Nanobody mutants against an Acidobacteriota carrier domain-containing protein

Target sequence: MSSIEMVEDIKRLIIELKPEVAGKVNDEARLQSEIGLTSVEIIDLVIAAEDEFEIEIPDDDTGELMDATVLDLALRVKSLISV

Starting nanobody, the first template (both chains numbered sequentially): QVQLQESGGGLVQAGGSLRLSCAASERSPSTNVMGWFRQGPGKEREFAAAIIWRIAVTYYADSVKGRFTISRDNDKNTVYLQMNSLKPDDTAVYYCAAGRYAADDRYSKPGNYLYWGQGTQVTVSS

Structure prediction before any mutation:
Amino acid sequence: MSSIEMVEDIKRLIIELKPEVAGKVNDEARLQSEIGLTSVEIIDLVIAAEDEFEIEIPDDDTGELMDATVLDLALRVKSLISV
Amino acid sequence: QVQLQESGGGLVQAGGSLRLSCAASERSPSTNVMGWFRQGPGKEREFAAAIIWRIAVTYYADSVKGRFTISRDNDKNTVYLQMNSLKPDDTAVYYCAAGRYAADDRYSKPGNYLYWGQGTQVTVSS
Repeated sequence: MSSIEMVEDIKRLIIELKPEVAGKVNDEARLQSEIGLTSVEIIDLVIAAEDEFEIEIPDDDTGELMDATVLDLALRVKSLISV
Repeated sequence: QVQLQESGGGLVQAGGSLRLSCAASERSPSTNVMGWFRQGPGKEREFAAAIIWRIAVTYYADSVKGRFTISRDNDKNTVYLQMNSLKPDDTAVYYCAAGRYAADDRYSKPGNYLYWGQGTQVTVSS
């Protein structure tokens, strides 16, 4: 799976969880400070990604991911998919 | 499959305290939110408290706010419900539940939860 495909999957998950932010979602947008997801919504997004891609995102990463960009999250998820 | 095991129920005098425990057999996306629900005699099952595991954010029903405290222990995969200042109206079977999502008040909805314990009886005598 390419980084481009993963970014598009993460955008889809965000919009499924909170459709009203669709116009704010782009590769470089920060999840909390620019898209406006709450901490709870970001955790729900992390859960959706773990479920969709059958991965485990370490608990220690969740603090760094709170205001990561869409691209940052996509790259982290992609890095966890392989063996 | 996540299995949930409640403990700590029993009989207590009004004004007393009990601490319920709920041990989860594993951590997974399906244990992101852990909740306590209760069903009193002749009543519908109702929300009491919930916690989001990763960030320890807590929620409480108005009827228990200030008296009940939910917490978690990562090392034991266990959530606790400390119940203080108990009233006869708190008499119920208390159920532990686990689910994926919490946003948009999902934490308060029984249908949001994927796994349930068998329940533990709490009886508060006057």

All structures and binding effects described here are predicted, not measured.

Mutant 1. Binder Pro29 goes to Leu and Tyr101 to Arg. Pro29, in CDR1, rests on target Ile47, while Tyr101, in CDR3, covers target Asp44, Ile47 and Ala48. The mutant is predicted to perform worse than the template. Leu29 extends to target Glu50 and Asp51, and Arg101 forms a salt bridge with Asp44 but leaves Ile47 and Ala48. The lost nonpolar packing may outweigh the new charge pair.

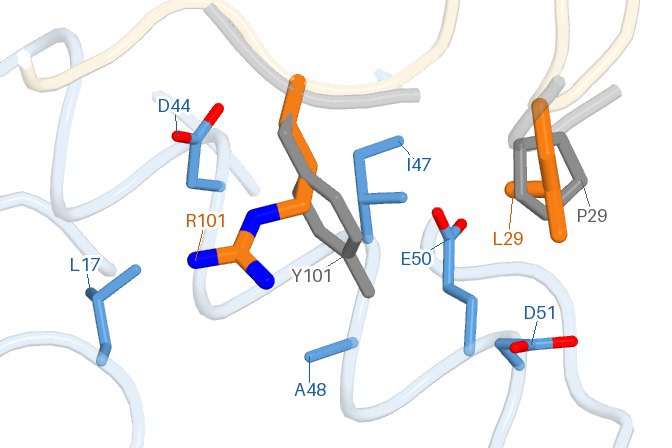
Pro29 to Leu and Tyr101 to Arg near target Asp44, Ile47, Ala48, Glu50 and Asp51, with old side chains gray, new ones orange and target residues blue. Each close-up shows one of several predicted models, with close polar atoms joined by dashes; the text counts only contacts that most of the models share.

Mutant 2. In CDR3, Ala103 goes to Pro and Arg106 to Met. Ala103 contacts target Glu41 and hydrogen-bonds through its backbone to target Asp44, which Arg106 only grazes. With both mutations, the modelled hold loosens sharply, and no reliable binding position emerges. Proline has no backbone NH to donate, which could cost the bond to Asp44.

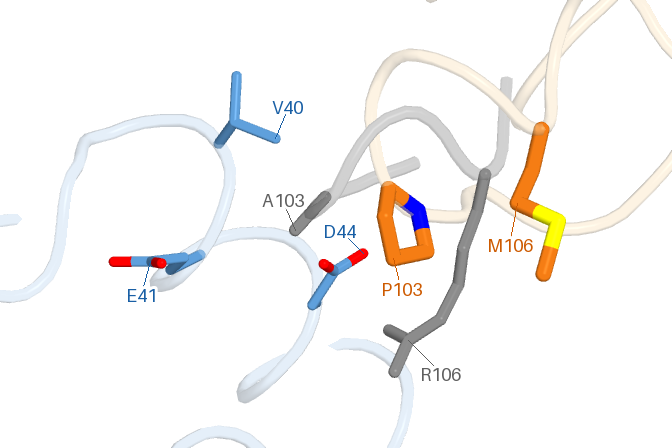
Ala103 to Pro and Arg106 to Met, with target Val40, Glu41 and Asp44.

Mutant 3. Arg27 goes to Trp in CDR1, and Ile52 to Leu in CDR2. Arg27 forms a salt bridge with target Asp59, and Ile52 lies against target Val40. The result is a much looser predicted binder than the template, with an uncertain placement. Tryptophan cannot replace the charge pair, though leucine's different branching may also matter.

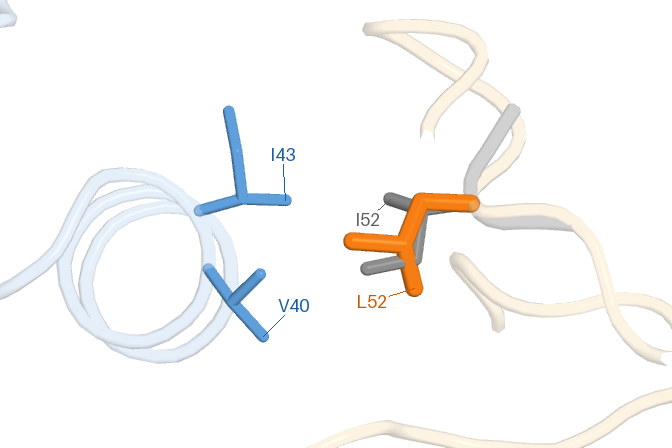
Ile52 to Leu, with target Val40 and Ile43.

Mutant 4. Asn32 goes to Ser in CDR1, and Tyr59 to Phe in CDR2. Asn32 leans on target Ile47, and Tyr59 just brushes target Val40. This mutant performs far worse in prediction and finds no convincing fit. The old contacts do little to explain so large a loss from such modest changes.

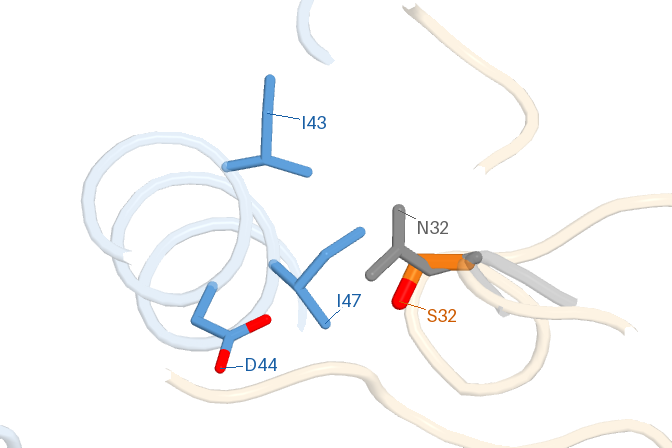
Asn32 to Ser, with target Ile43, Asp44 and Ile47.

Mutant 5. Binder Asn32 goes to Trp and Tyr101 to Asn. Both original residues touch target Ile47, and Tyr101 also spans target Asp44 and Ala48. The hold is expected to weaken greatly, and the complex is poorly defined. Asparagine probably covers this helical surface less well than a ring, and tryptophan may not fit at 32.

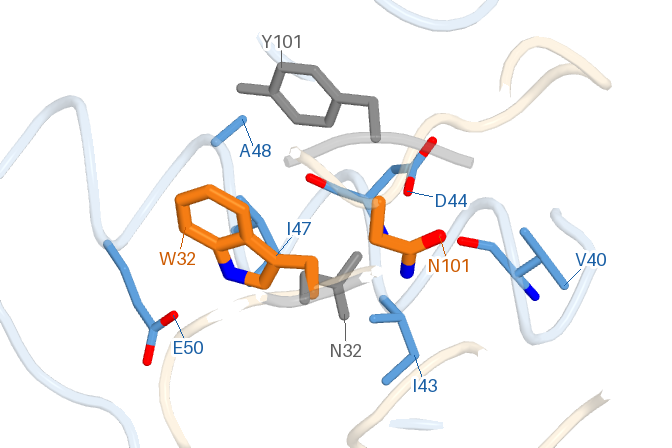
Asn32 to Trp and Tyr101 to Asn, with target Asp44, Ile47 and Ala48.

Mutant 6. Binder Arg54 goes to Leu and Tyr101 to Lys. Arg54, in CDR2, lies against target Ile43 and Thr62, forms salt bridges with target Glu50 and Asp59, and hydrogen-bonds to the target's Ile57 backbone. Tyr101 covers target Asp44, Ile47 and Ala48. The pair gives a far weaker predicted binder with no settled position. Leucine can make none of arginine's polar bonds, and losing the ring at 101 may add to the cost.

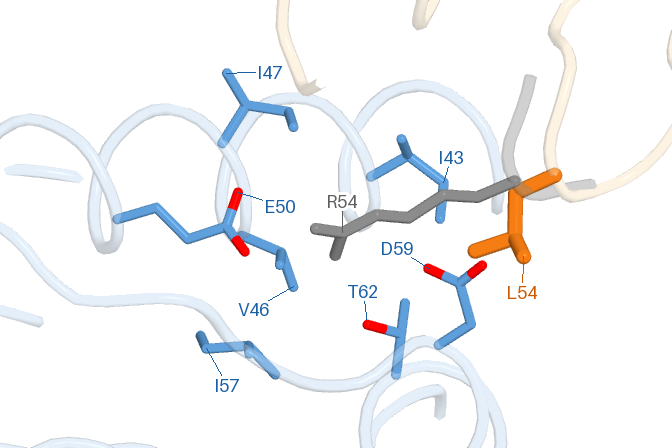
Arg54 to Leu, with target Ile43, Glu50, Ile57, Asp59 and Thr62.

Mutant 7. Binder Arg54 goes to Pro, and Asp104, in CDR3, to Arg. Arg54 bridges target Glu50 and Asp59, while Asp104 sits near the like charge of target Glu41. Computed performance falls far below the template's, without a dependable binding geometry. Any relief of repulsion at 104 seems unable to offset proline, which removes the charge at 54 and constrains the loop.

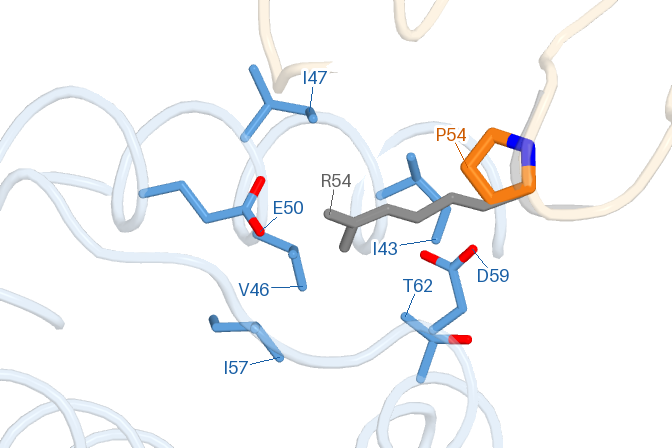
Arg54 to Pro, with target Glu50, Ile57 and Asp59.

Mutant 8. Binder Arg54 goes to Asn and Tyr101 to Phe. The arginine pairs with target Glu50 and Asp59, and the tyrosine lies across target Asp44, Ile47 and Ala48. The predicted grip slackens severely, leaving the placement unresolved. Phenylalanine keeps the ring, so suspicion falls on asparagine, which is polar but short and uncharged.

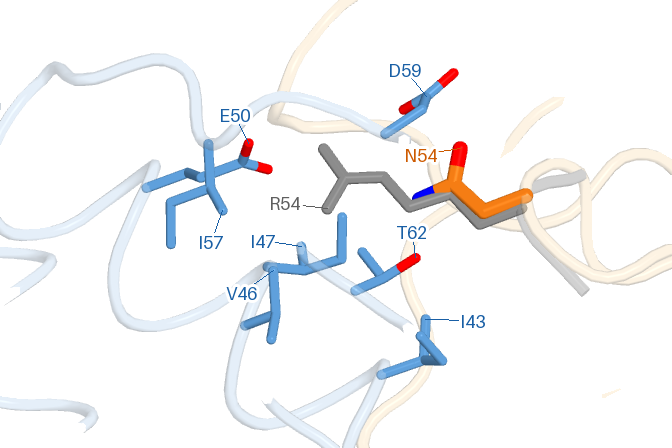
Arg54 to Asn, with target Glu50, Ile57 and Asp59.

Mutant 9. Binder Ile55 goes to Arg and Ala103 to Thr. Ile55, in CDR2, sits against target Ser39 and Ile43, and Ala103 meets target Glu41 and Asp44. The mutant is modelled as a much looser binder, with no trustworthy fit. Arginine may suit the nonpolar Ile43 poorly, or threonine's branch may crowd CDR3.

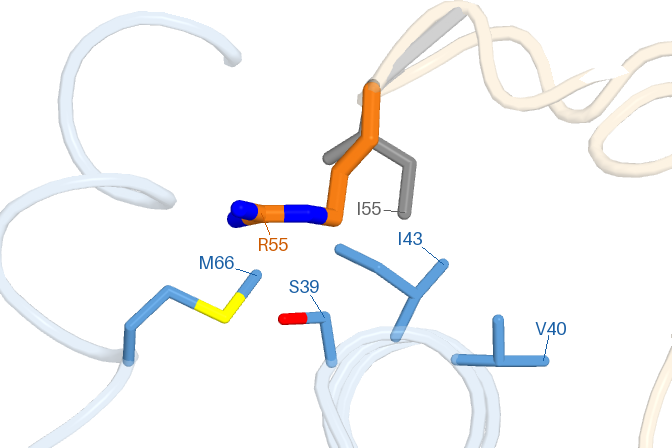
Ile55 to Arg, with target Ser39, Val40 and Ile43.

Mutant 10. Binder Ile55 goes to Met and Ala102 to Gly. Ile55 touches target Ser39 and Ile43, and Ala102, in CDR3, makes a backbone hydrogen bond to target Asp44. Predicted performance is far worse than the template's, and the orientation is unclear. Both replacements are more flexible, which could unsettle these contacts.

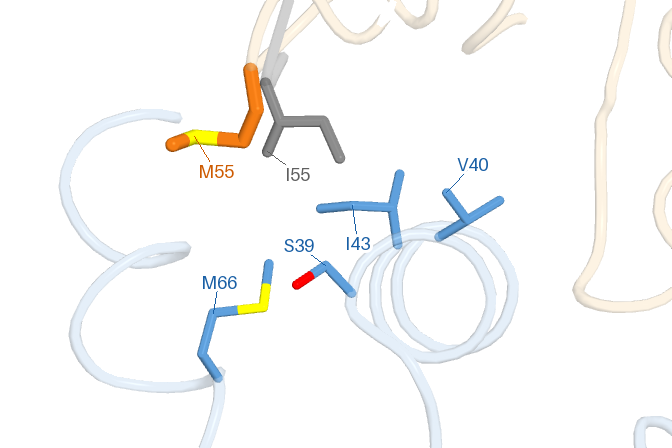
Ile55 to Met, with target Ser39, Val40 and Ile43.

Mutant 11. Binder Tyr101 goes to Phe and Ala103 to Ser. Tyr101 covers target Asp44, Ile47 and Ala48, while Ala103 touches target Glu41 and bonds to Asp44 through its backbone. With these mutations the predicted hold tightens, and this mutant becomes the template. All those contacts survive, and the Ser103 hydroxyl adds a hydrogen bond to Asp44. That bond plausibly helps, though its share cannot be separated from that of Phe101.

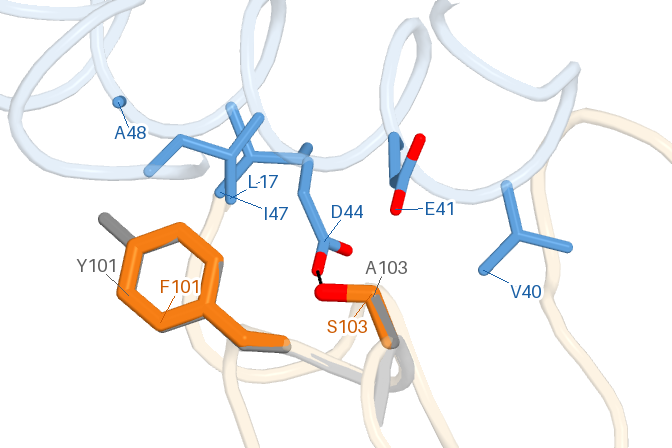
Tyr101 to Phe and Ala103 to Ser, with target Glu41, Asp44, Ile47 and Ala48.

Mutant 12. Binder Arg54 goes to Phe and Ser103 to Gly. Arg54 engages target Glu50, Asp59 and the Ile57 backbone, and Ser103 bonds to target Asp44. This is a far looser predicted binder than the new template, and it takes up no clear position. Both side chains lose their polar groups, probably weakening two anchors at once.

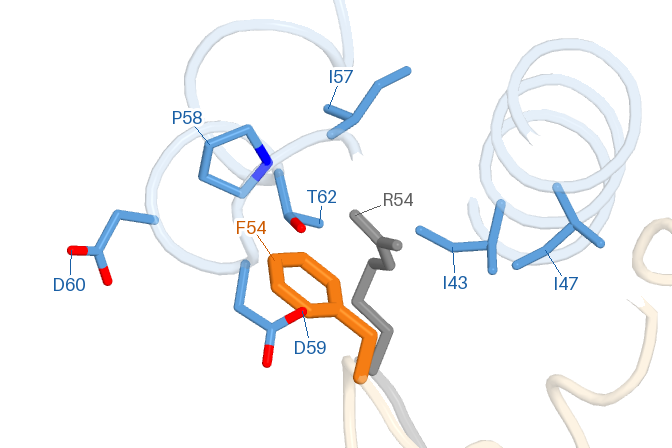
Arg54 to Phe, with target Ile43, Ile57, Asp59 and Thr62.

Mutant 13. Binder Asn32 goes to Tyr and Ser103 to Phe. Asn32 touches target Ile47, and Ser103 sits against target Glu41 and Asp44. The mutant fares much worse in the prediction, which yields no credible arrangement. Either ring may be too bulky, and phenylalanine cannot supply serine's hydroxyl bond.

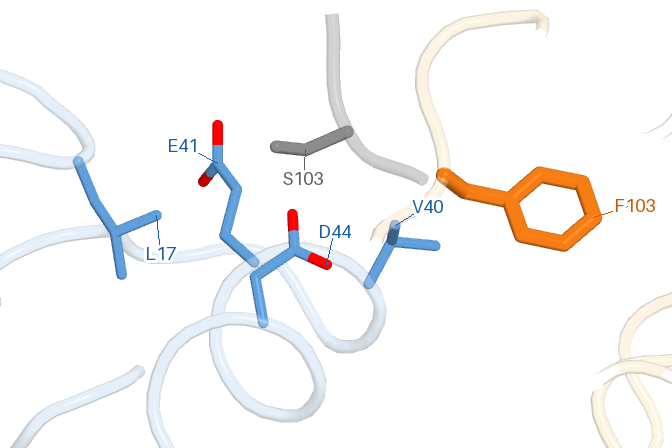
Ser103 to Phe, with target Leu17, Val40, Glu41 and Asp44.

Mutant 14. In CDR3, Arg100 goes to His and Phe101 back to Tyr. Arg100 lies on target Ile47 and forms a salt bridge with target Asp51, while Phe101 covers target Asp44, Ile47 and Ala48. The modelled hold loosens greatly. The binder shifts, with His100 hydrogen-bonding to target Glu28, and Tyr101 bonding to target Ser3 and touching Leu75. Since tyrosine fit the original site in the starting design, the likelier cause is the shorter, mostly neutral histidine.

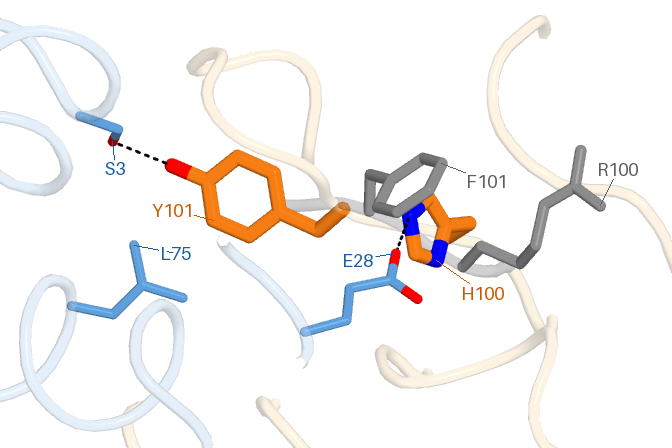
Arg100 to His and Phe101 to Tyr, with target Ser3, Glu28 and Leu75.

Mutant 15. Binder Tyr59 goes to Gly and Ser103 to Arg. Tyr59 skims target Val40, and Ser103 touches target Glu41 and bonds to Asp44. The result is a much weaker predicted binder. Gly59 makes no stable contact, while Arg103 keeps the backbone bond, gains a salt bridge to Asp44 and reaches target Leu17. Binder Pro29 picks up target Ile47, but Arg54 loses target Thr62 and Phe101 loses target Ala48. The large arginine may displace the binder, or glycine may destabilize CDR2.

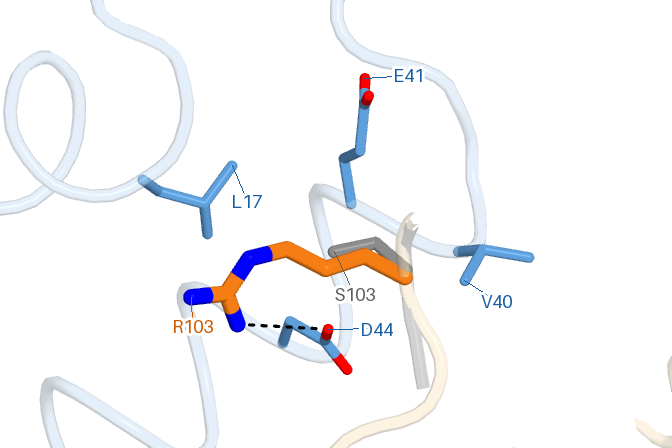
Ser103 to Arg, with target Leu17, Glu41 and Asp44.

Mutant 16. Binder Ile52 goes to Met and Arg54 to Lys. Ile52 touches target Val40, and Arg54 contacts target Ile43, Glu50, Ile57, Asp59 and Thr62. The mutant is predicted to outperform the template and replaces it. Met52 spans target Val40 and Ile43. Lys54 keeps both salt bridges and the bond to the Ile57 backbone, and trades Thr62 for target Val46 and Ile47. Binder Pro29, Val57 and Phe101 gain contacts with target Asp51, Val40 and Leu17, respectively. The pair seems to improve packing while preserving the charge that every other replacement at 54 removed.

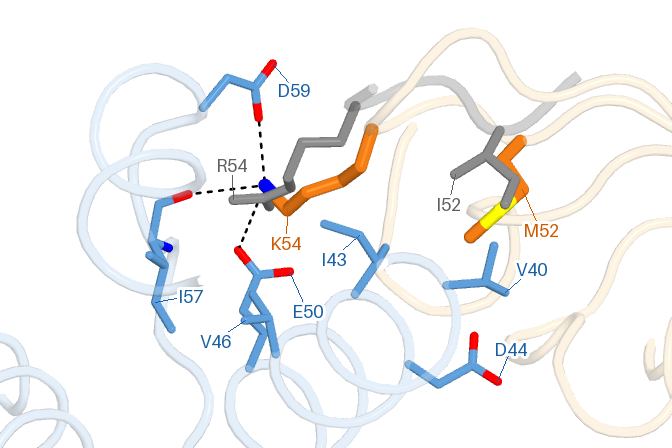
Ile52 to Met and Arg54 to Lys, with target Val40, Ile43, Val46, Glu50, Ile57 and Asp59.

Mutant 17. Binder Pro29 goes to Trp and Phe101 to Arg. Pro29 now rests on target Glu50 and Asp51, and Phe101 on target Leu17, Asp44, Ile47 and Ala48. The expected hold weakens drastically, with no firm placement. As in mutant 1, arginine probably covers the nonpolar patch poorly, and tryptophan may crowd CDR1.

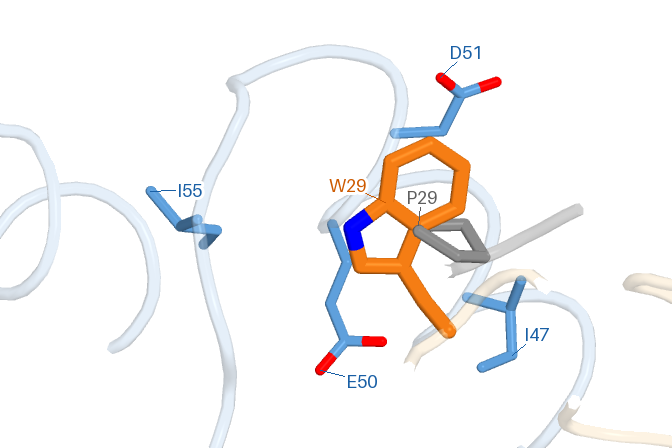
Pro29 to Trp, with target Ile47, Glu50 and Asp51.

Mutant 18. Binder Asn32 goes to Ile and Ser103 to Glu. Asn32 contacts target Ile47, and Ser103 meets target Glu41 and Asp44. The mutant is a far looser predicted binder than the template, and its position is indeterminate. Glutamate is likely repelled by the two acids, while isoleucine's contribution is unknown.

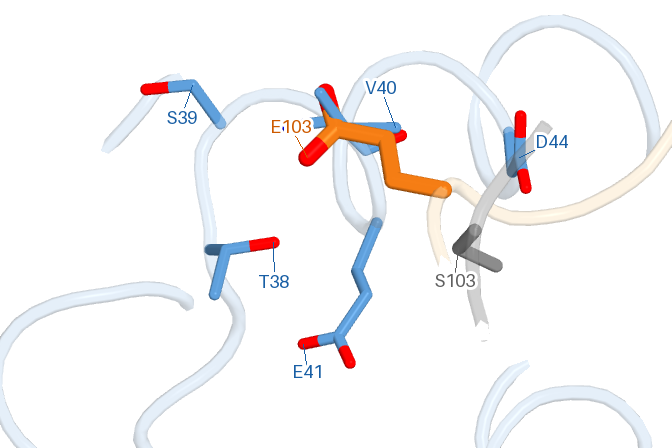
Ser103 to Glu, with target Val40, Glu41 and Asp44.

Mutant 16 is the best design overall, carrying Ile52 to Met, Arg54 to Lys, Tyr101 to Phe and Ala103 to Ser. It is predicted to bind far better than the starting nanobody, through a confidently modelled interface.

Final sequence: QVQLQESGGGLVQAGGSLRLSCAASERSPSTNVMGWFRQGPGKEREFAAAIMWKIAVTYYADSVKGRFTISRDNDKNTVYLQMNSLKPDDTAVYYCAAGRFASDDRYSKPGNYLYWGQGTQVTVSS

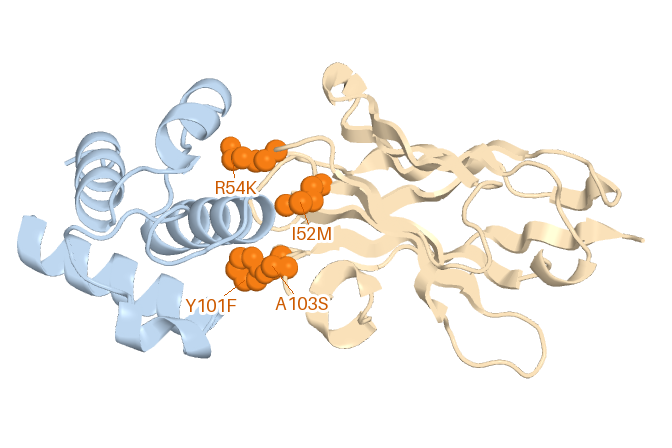
The final complex, with the target pale blue, the binder pale orange and side chains that differ from the start as orange spheres.

The predictions favor a binder that covers the target's nonpolar helical surface and pairs with the acids around it. Binder position 54 suits a long, positive side chain reaching target Glu50, Asp59 and the Ile57 backbone, and the arginines at 27 and 100 meet target Asp59 and Asp51. Hydrophobic binder residues at 52, 55 and 57 cover target Val40 and Ile43, and an aromatic ring at 101 covers target Leu17, Ile47 and Ala48. Target Asp44 takes backbone bonds from binder 102 and 103, with a small hydroxyl-bearing serine favored at 103.

The predictions argue against uncharged residues at binder position 54, loss of the ring at 101, and proline, bulk or negative charge at 103. Every mutant that replaces binder Asn32 also fares poorly, and a new salt bridge does not guarantee a predicted gain. Because all mutations come in pairs, these single-position preferences remain inferences.